Client: Which surface of the target, a DUF2577 domain-containing protein from Eubacteriales, does my minibinder cover?

Target sequence: MFLPEIQLSIKNYLETIKLTDYVYGEITSLSPLRIKIDQKLELPDSVIILTSNVIEKKIIVGVEEITINEGLQINDKVILLRVEKGQKFIVLSKVV

Starting binder: SEEFDKEAEEILEELEEELEEAEKINEEEAIDFVNWMKSLLDIVLYLRKLGEKDPEKAEEAKRYLKIVKGIWKVTKPILIKYLKEKRQ

In silico complex, binder last:
């Protein structure tokens, strides 16, 4: 399975290099987007940068619309890169 | 810097090559491969813009580019394995 294997590989790599500029988060809201990274810290949409692997994508097959990536869901766990001295957070990937 | 631009172009070129190969297979089967590679591509492009805006942020962008290169290095073999399986 591709995505779980990728997600584990990223986690192991980041933990191996002991980088302090990544954090784990959990999706607590989708509209508006909110990601909790600490018991008392929840990131607002304005500082979150999404990447393609976590964005919903649909295609049209004949007359049907098929969702081929569901995107982020409530309670999903993610890895974020903390950039611009904590002013922005990039959602790198979901984690298992 | 020219070193940053060269390193960024190298990873972008690799990602674009693999994206072309992934887009040749059934879209439903390729979507996870494509979205993963596009995520890395998006981050590299973000870092290029970050470095252009502010010289102080250029050092941050360079450090993060090395991290992204490492992530690509460890995930690329996994991607190639699955792409090979899907094309067979």
């Amino acid at each position: 399975m591709f995505l779980p294997e990728i997600q584990l590989s990223i986690k192991n790599y980041l933990e191996t290099i002991k980088l302090t500029d990544y954090v784990y988060g959990e999706i607590t809201s989708l509209s508006p987007l909110r990601i909790k990274i600490d018991q008392k810290l929840e990131l607002p949409d304005s500082v979150i940068i999404l990447t393609s692997n976590v964005i919903e994508k649909k295609i049209i097959v004949g007359v049907e619309e098929i969702t081929i990536n569901e995107g982020l869901q409530i309670n999903d766990k993610v890895i974020l890169l903390r950039v611009e001295k904590g002013q922005k957070f990039i959602v790198l990937s979901k984690v298992v | 810097s020219e070193e940053f631009d060269k390193e960024a172009e190298e990873i972008l070129e690799e990602l674009e090559e693999e994206l072309e190969e992934a887009e040749k297979i059934n879209e439903e089967e390729a979507i996870d491969f494509v979205n993963w590679m596009k995520s890395l591509l998006d981050i590299v492009l973000y870092l290029r813009k970050l470095g252009e805006k502010d010289p102080e942020k250029a050092e941050e962008a360079k450090r993060y580019l090395k991290i992204v290169k490492g992530i690509w290095k460890v995930t690329k073999p996994i991607l190639i394995k699955y792409l090979k399986e899907k094309r067979q």

Consultant: Your second and third helices cover a largely hydrophobic face: the target's N-terminal helix, including Phe2, Ile6 and Tyr13, neighbouring strands, and a polar loop from Thr51 to Asn53. All structures and outcomes here are computed predictions, untested by experiment.

Client: The first candidate is K66R. Binder Lys66 only grazes target Tyr13. Is my colleague right that it binds more poorly than the starting design?

Consultant: No, predicted binding is comparable. Arginine is just as distant, so this peripheral position probably contributes little. We keep lysine.

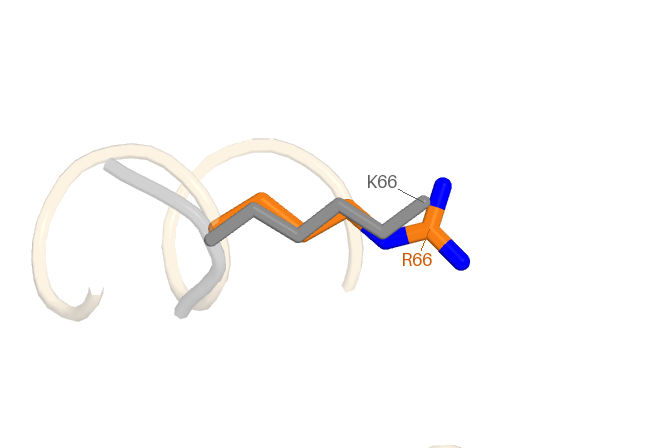
K66R, with the old side chain gray and the new one orange; target residues, blue in the close-ups, are too distant to appear here. In every panel, a dashed line is a polar contact in that particular model; a bond that most other predictions lack is treated as absent in the text.

Client: Binder Trp36 rests against target Phe2, Ile6 and Ile10. Is binding lost with W36F?

Consultant: Yes, predicted binding declines. Phenylalanine keeps both isoleucines but loses Phe2, and binder Asn35 and Ser39 lose interactions with target Asn53. In this design, the smaller ring seems to span the site less well.

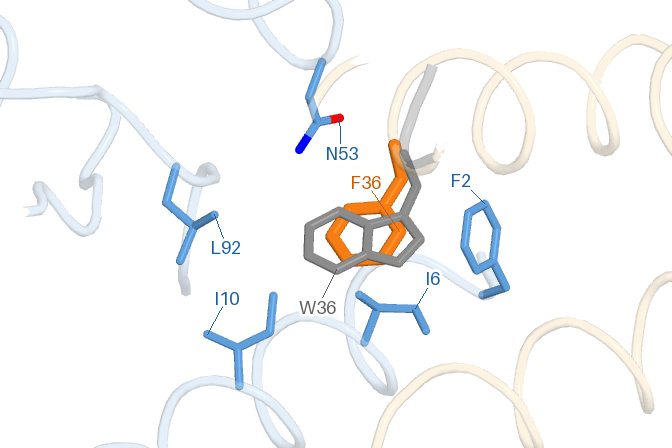
W36F beside target Phe2, Ile6 and Ile10.

Client: Binder Lys38 sits near a like charge, target Lys57, and binder Asp42 hydrogen-bonds to target Ser52. True or false: K38Y with D42F would boost affinity.

Consultant: False; predicted affinity goes down, and the binder's placement becomes uncertain. Losing a hydrogen bond and adding bulk may outweigh any relief of repulsion, but I can't separate the substitutions.

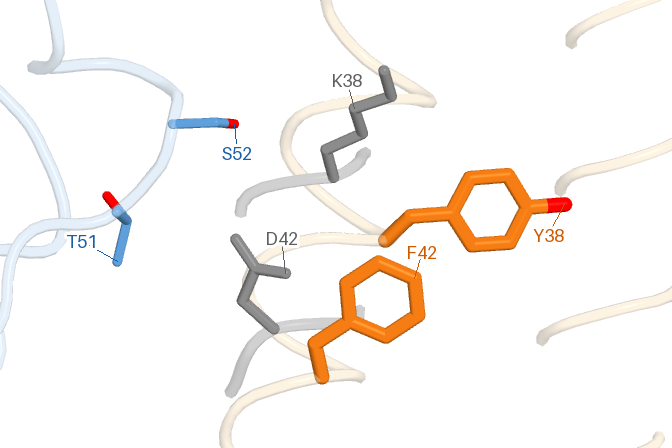
K38Y and D42F, with target Thr51 and Ser52.

Client: Binder Glu60 touches target Val83 and hydrogen-bonds to the backbone of target Glu84. Binder Ile78 meets target Phe2, Glu5 and Ile6. How do E60L and I78M together affect the favourability of binding?

Consultant: It drops sharply in the prediction, with no reliable arrangement of the complex. Leucine cannot make that hydrogen bond, and flexible methionine may fit less snugly. Either could be responsible.

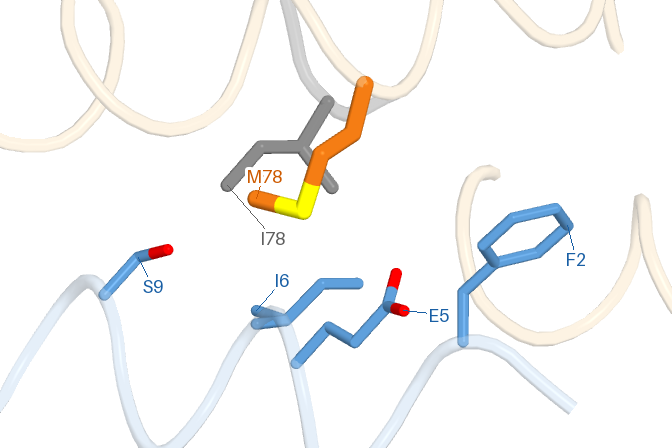
I78M near target Phe2, Glu5, Ile6 and Ser9.

Client: Binder Tyr64 contacts target Asp21, Leu81 and Val83 and hydrogen-bonds to the target's Arg82 backbone. Binder Ile71 lies against target Tyr13. Does Y64R with I71H leave binding intact?

Consultant: No, predicted binding is severely impaired, and no trustworthy pose emerges. Burying a charge or a polar ring against hydrophobic residues could be costly, though neither substitution is isolated.

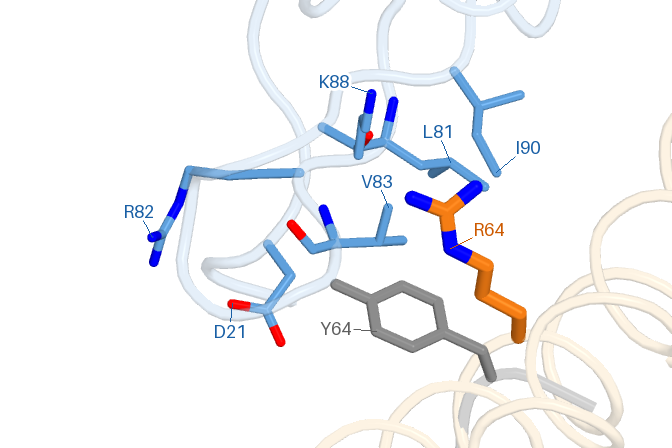
Y64R laid onto the earlier design's pose, near target Asp21, Leu81, Arg82 and Val83.

Client: Binder Ser39 hydrogen-bonds to target Thr51, Asn53 and the backbone at Ser52 and Asn53. Is S39A worse at binding?

Consultant: Yes, it is predicted to be worse. Alanine touches Thr51 and Asn53 but makes no hydrogen bonds, suggesting this loop prefers a polar partner here.

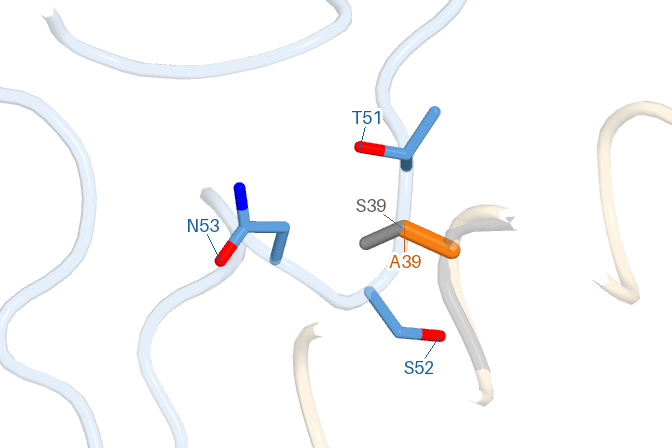
S39A beside target Thr51, Ser52 and Asn53.

Client: Next is Y64N with K81R. Binder Tyr64 has the contacts I described, and binder Lys81 forms a salt bridge with target Glu5. Does this bind more poorly, as my colleague thinks?

Consultant: No, it is predicted to bind far more strongly and becomes the best design so far. Asn64 keeps target Leu81 and the Arg82 backbone bond, and Arg81 keeps the salt bridge. Binder Tyr46 and Lys57 gain contact with target Glu84, although binder Asp42 loses its bond to target Ser52. A smaller residue at 64 may let the helices settle closer, but the credit belongs to the pair.

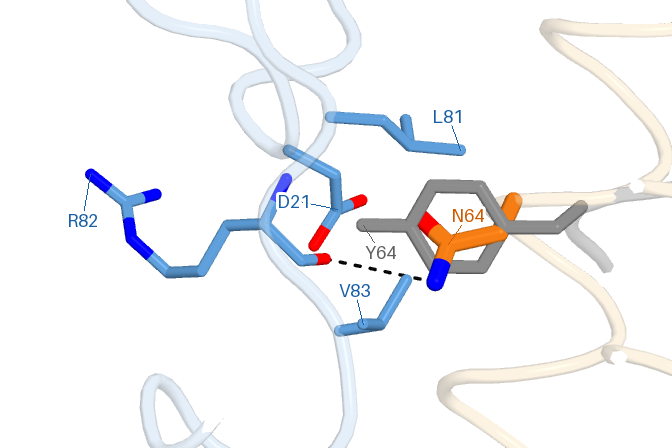
Y64N near target Asp21, Leu81, Arg82 and Val83.

Client: In that design, binder Glu29 has no lasting target contact, while binder Trp36 touches target Phe2, Ile6, Ile10 and Asn53. Is binding lost with E29Q plus W36S?

Consultant: Yes, predicted binding declines steeply. Gln29 reaches target Phe2 and Ile68, and Ser36 meets target Ser52 and Asn53, bonding to the latter's backbone. These apparently don't replace the ring's hydrophobic contacts, although both substitutions may contribute.

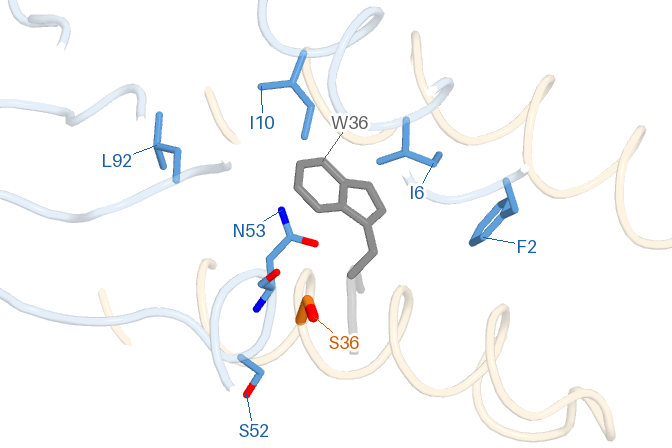
W36S with target Phe2, Ile6, Ile10, Ser52 and Asn53.

Client: Binder Phe33 touches target Phe2, and binder Ile67 touches target Leu19, Asp21 and Leu81. True or false: F33V with I67S would raise affinity.

Consultant: False; computed affinity falls a long way. Val33 has no steady partner, and Ser67 only brushes target Tyr13, Ile17 and Leu19. Shrinking both probably leaves hydrophobic surface poorly covered.

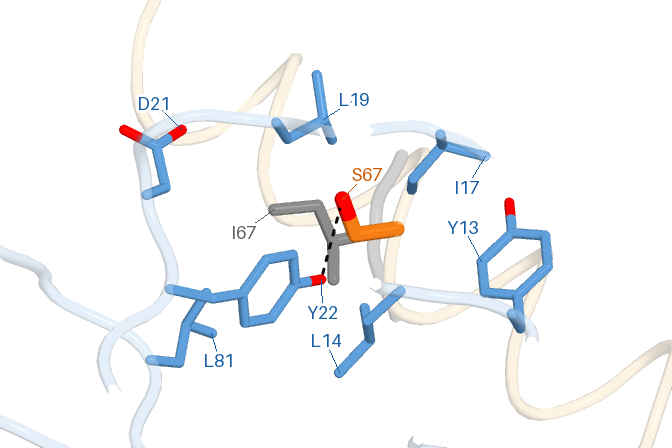
I67S near target Tyr13, Ile17, Leu19, Asp21 and Leu81.

Client: Binder Asn64 touches target Leu81 and bonds to the target's Arg82 backbone. How does N64L affect the favourability of binding?

Consultant: It is predicted to go down. Leucine meets target Asp21 and Val83 instead, the hydrogen bond disappears, and binder Ile67 loses target Leu81. With similar-sized side chains compared, polarity seems to matter. Asparagine stays.

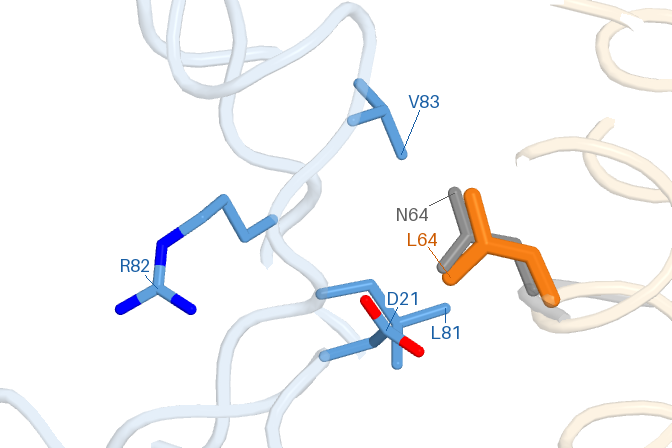
N64L beside target Asp21, Leu81, Arg82 and Val83.

Client: Binder Trp36 still meets target Phe2, Ile6, Ile10 and Asn53. Does W36S alone leave binding intact?

Consultant: No, it impairs modelled binding. Serine touches target Ser52 and Asn53, and the binder shifts: its Phe33, Leu40 and Leu47 gain hydrophobic contacts, while its Asp32 loses target Phe2 and Leu3. This design apparently relies on the ring for its seating.

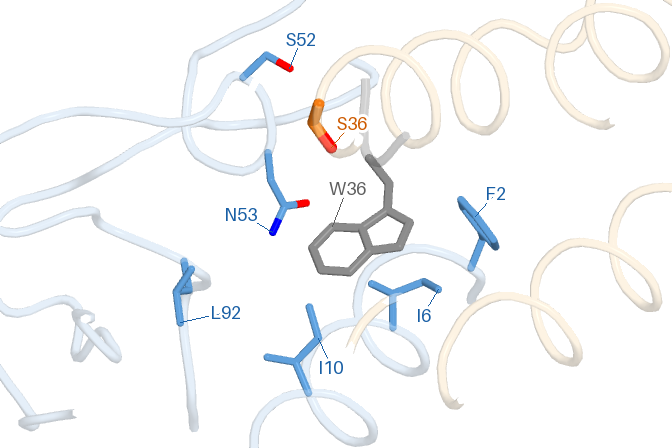
W36S near target Phe2, Ile6, Ile10, Ser52 and Asn53.

Client: Binder Asp32 lies against target Phe2 and Leu3, and binder Leu79 against target Phe2. Is D32N with L79V worse than the best design so far?

Consultant: No, it is predicted to be better, and both carry forward. Those contacts remain, and Asn32 adds a hydrogen bond to the target's Ile68 backbone. A neutral amide can donate that bond and may suit its hydrophobic neighbours better than a charge, though valine's share is unknown.

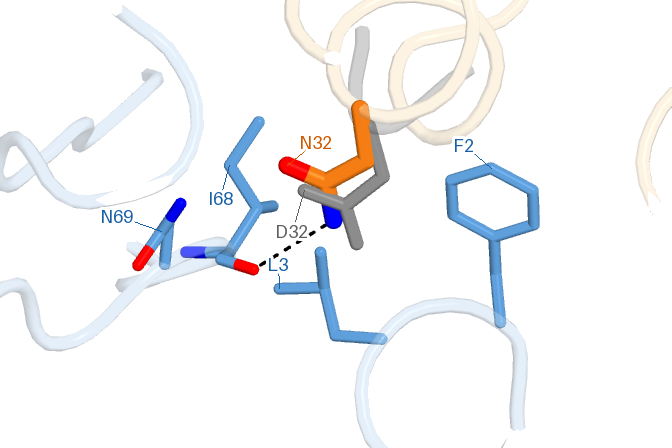
D32N beside target Phe2, Leu3, Ile68 and Asn69.

Client: Binder Ser39 now touches target Thr51 and bonds to target Asn53 and the loop's backbone. Is my colleague right that S39E binds more poorly?

Consultant: No, predicted binding is stronger, so we keep it. Glutamate still touches Thr51 and hydrogen-bonds to target Ser52 through both backbone and side chain; its reach and accepting oxygens probably suit the loop. Nearby contacts rearrange, with binder Glu29 and Phe33 gaining partners as binder Ile31 and Asn32 lose some.

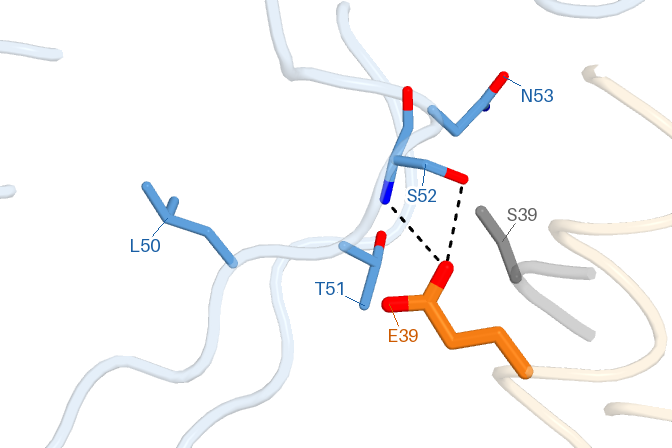
S39E beside target Thr51, Ser52 and Asn53.

Client: Binder Glu29 now lies against target Phe2 and Ile68. Is binding lost with E29Q?

Consultant: No, predicted binding is preserved. Glutamine touches the same pair, so the charge seems unimportant. With no gain, glutamate stays.

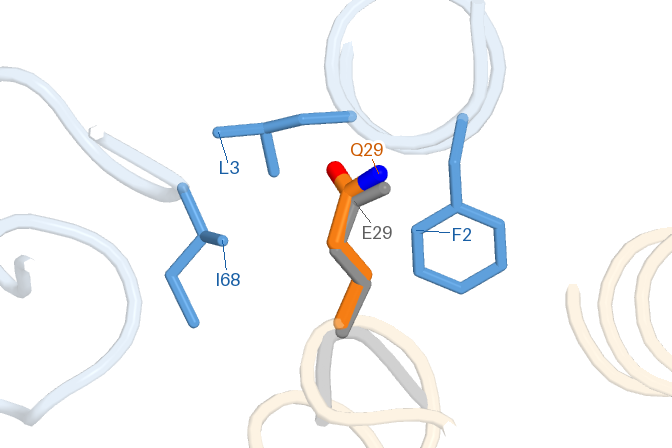
E29Q near target Phe2, Leu3 and Ile68.

Client: Binder Glu39 holds target Ser52, while binder Arg63 touches target Leu19 and forms a salt bridge with target Asp21. True or false: E39D with R63L would boost affinity.

Consultant: False; predicted affinity plunges, and the docking becomes unreliable. Aspartate may be too short to reproduce glutamate's bonds, and leucine cannot form the salt bridge. I can't apportion the loss.

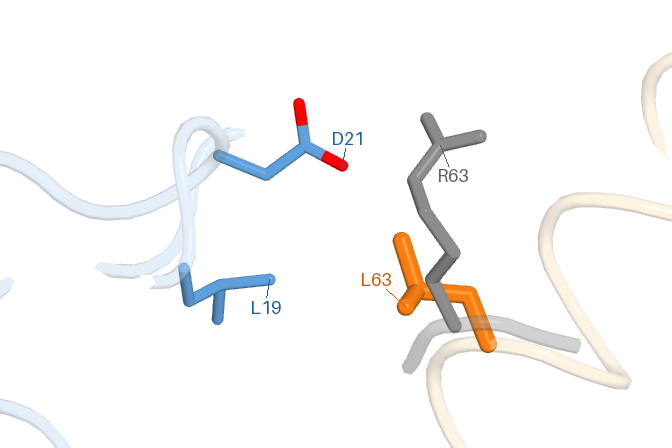
R63L beside target Leu19 and Asp21.

Client: Binder Glu28 touches target Ile59. How does E28W affect the favourability of binding?

Consultant: It is essentially unaffected in the prediction. Tryptophan finds only Ile59, so extra bulk seems to buy little at this edge. Elsewhere, binder Glu56 loses its salt bridge with target Lys85. We keep Glu28.

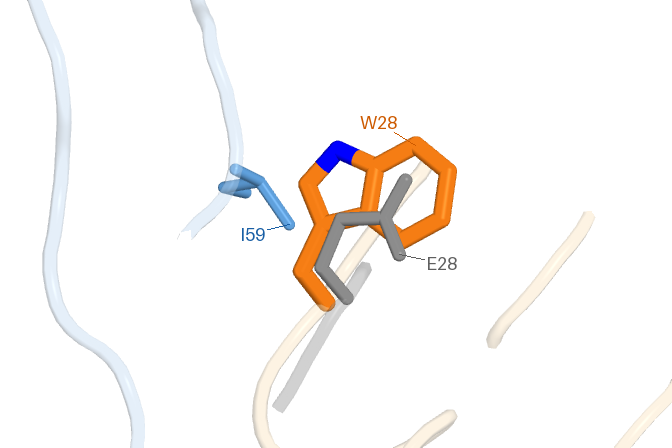
E28W next to target Ile59.

Client: Binder Trp36 now contacts target Ile10, Thr51, Ser52, Asn53 and Leu92, with a hydrogen bond to Thr51. Does W36S leave binding intact in this design?

Consultant: Yes, and it improves predicted binding, giving a new best design so far. Serine touches target Ser52 and Asn53. Binder Asn32 gains a bond to the Ser52 backbone, binder Phe33 reaches Asn53, and binder Glu28 reaches target Ile68. The same substitution hurt earlier, but after the changes at 32, 39 and 79, the ring had already left target Phe2 and Ile6. It may have been crowding the loop instead.

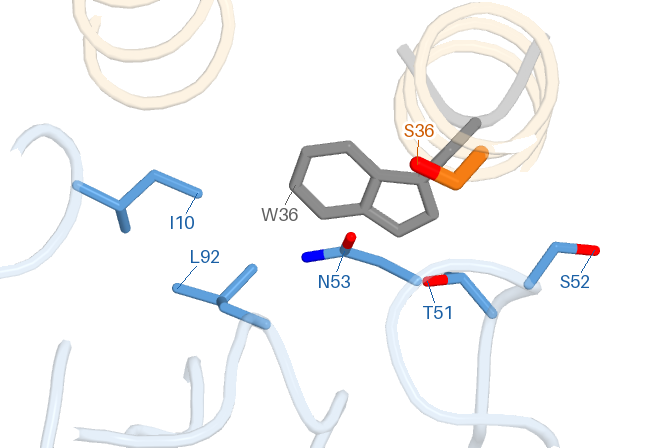
W36S with target Ile10, Thr51, Ser52, Asn53 and Leu92.

Client: Binder Glu29 still touches target Phe2 and Ile68. Is E29P worse than the best design so far?

Consultant: No, predicted binding is equivalent, with the same partners. Proline is probably tolerated because this is near the start of the helix. It isn't carried forward.

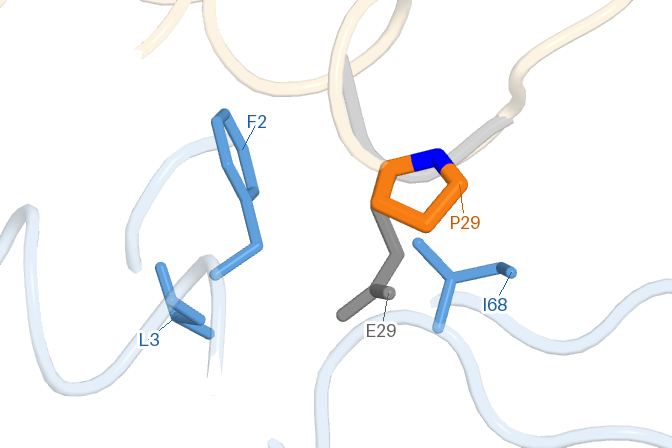
E29P near target Phe2, Leu3 and Ile68.

Client: Binder Ser36 meets target Ser52 and Asn53, and binder Tyr82 meets target Phe2. My colleague expects S36A with Y82F to bind more poorly. Is that so?

Consultant: No, computed binding is comparable, and both keep their contacts. Neither hydroxyl appears necessary, suggesting that small size is what now counts at 36. The best design so far stands.

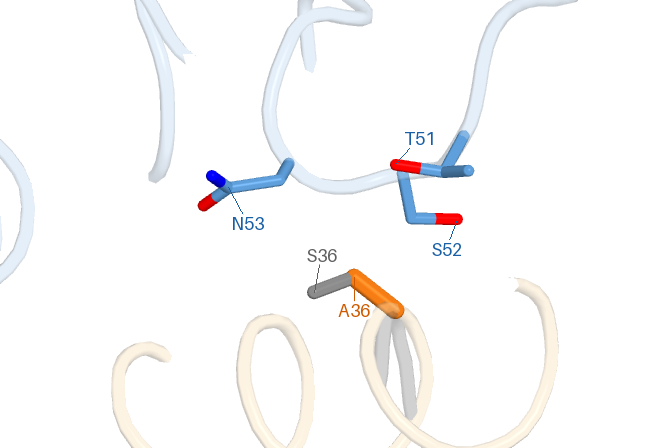
S36A beside target Thr51, Ser52 and Asn53.

Client: Which design is best overall?

Consultant: The one carrying D32N, W36S, S39E, Y64N, L79V and K81R. It is predicted to bind far better than the start, with a confidently modelled interface.

Final binder: SEEFDKEAEEILEELEEELEEAEKINEEEAINFVNSMKELLDIVLYLRKLGEKDPEKAEEAKRNLKIVKGIWKVTKPIVIRYLKEKRQ

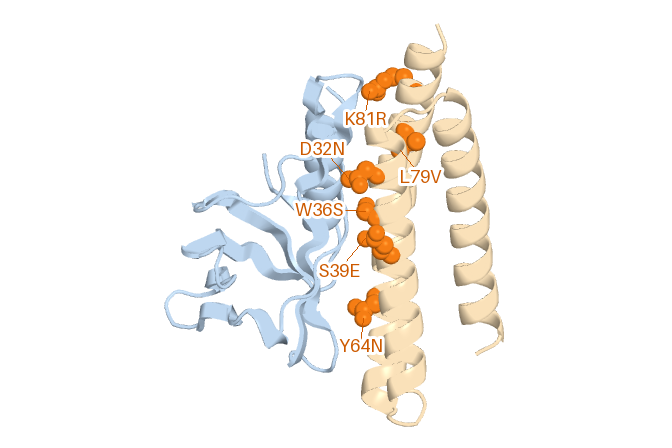
The whole final complex, with the target pale blue, the binder pale orange and side chains that differ from the start as orange spheres.

Client: What does this target want from a binder?

Consultant: The predictions favor a hydrophobic core with well-placed polar partners. Binder Phe33, Ile71 and Ile78 cover the target's N-terminal helix, Ile67 covers target Leu19, and binder Leu40, Ile43 and Leu47 meet the strands.

At the target's Ser52 loop, they favor glutamate at binder position 39 and asparagine at 32. With those and Val79 present, 36 is better small; in the earlier designs, it is better as tryptophan. At 64, beside target Leu81, they prefer asparagine to leucine, although its backbone bond doesn't persist in the final model. Binder Arg63 and Arg81 pair with target Asp21 and Glu5, and binder Glu60 bonds to the target's backbone at Glu84 and Lys85. Binder positions 28, 29 and 66 tolerate the substitutions tried.

The predictions disfavor alanine at 39. On evidence from paired substitutions only, they also argue against shrinking 33 and 67, putting arginine at 64 with histidine at 71, adding aromatics at 38 and 42, or replacing the charged partners at 60 and 63 with leucine.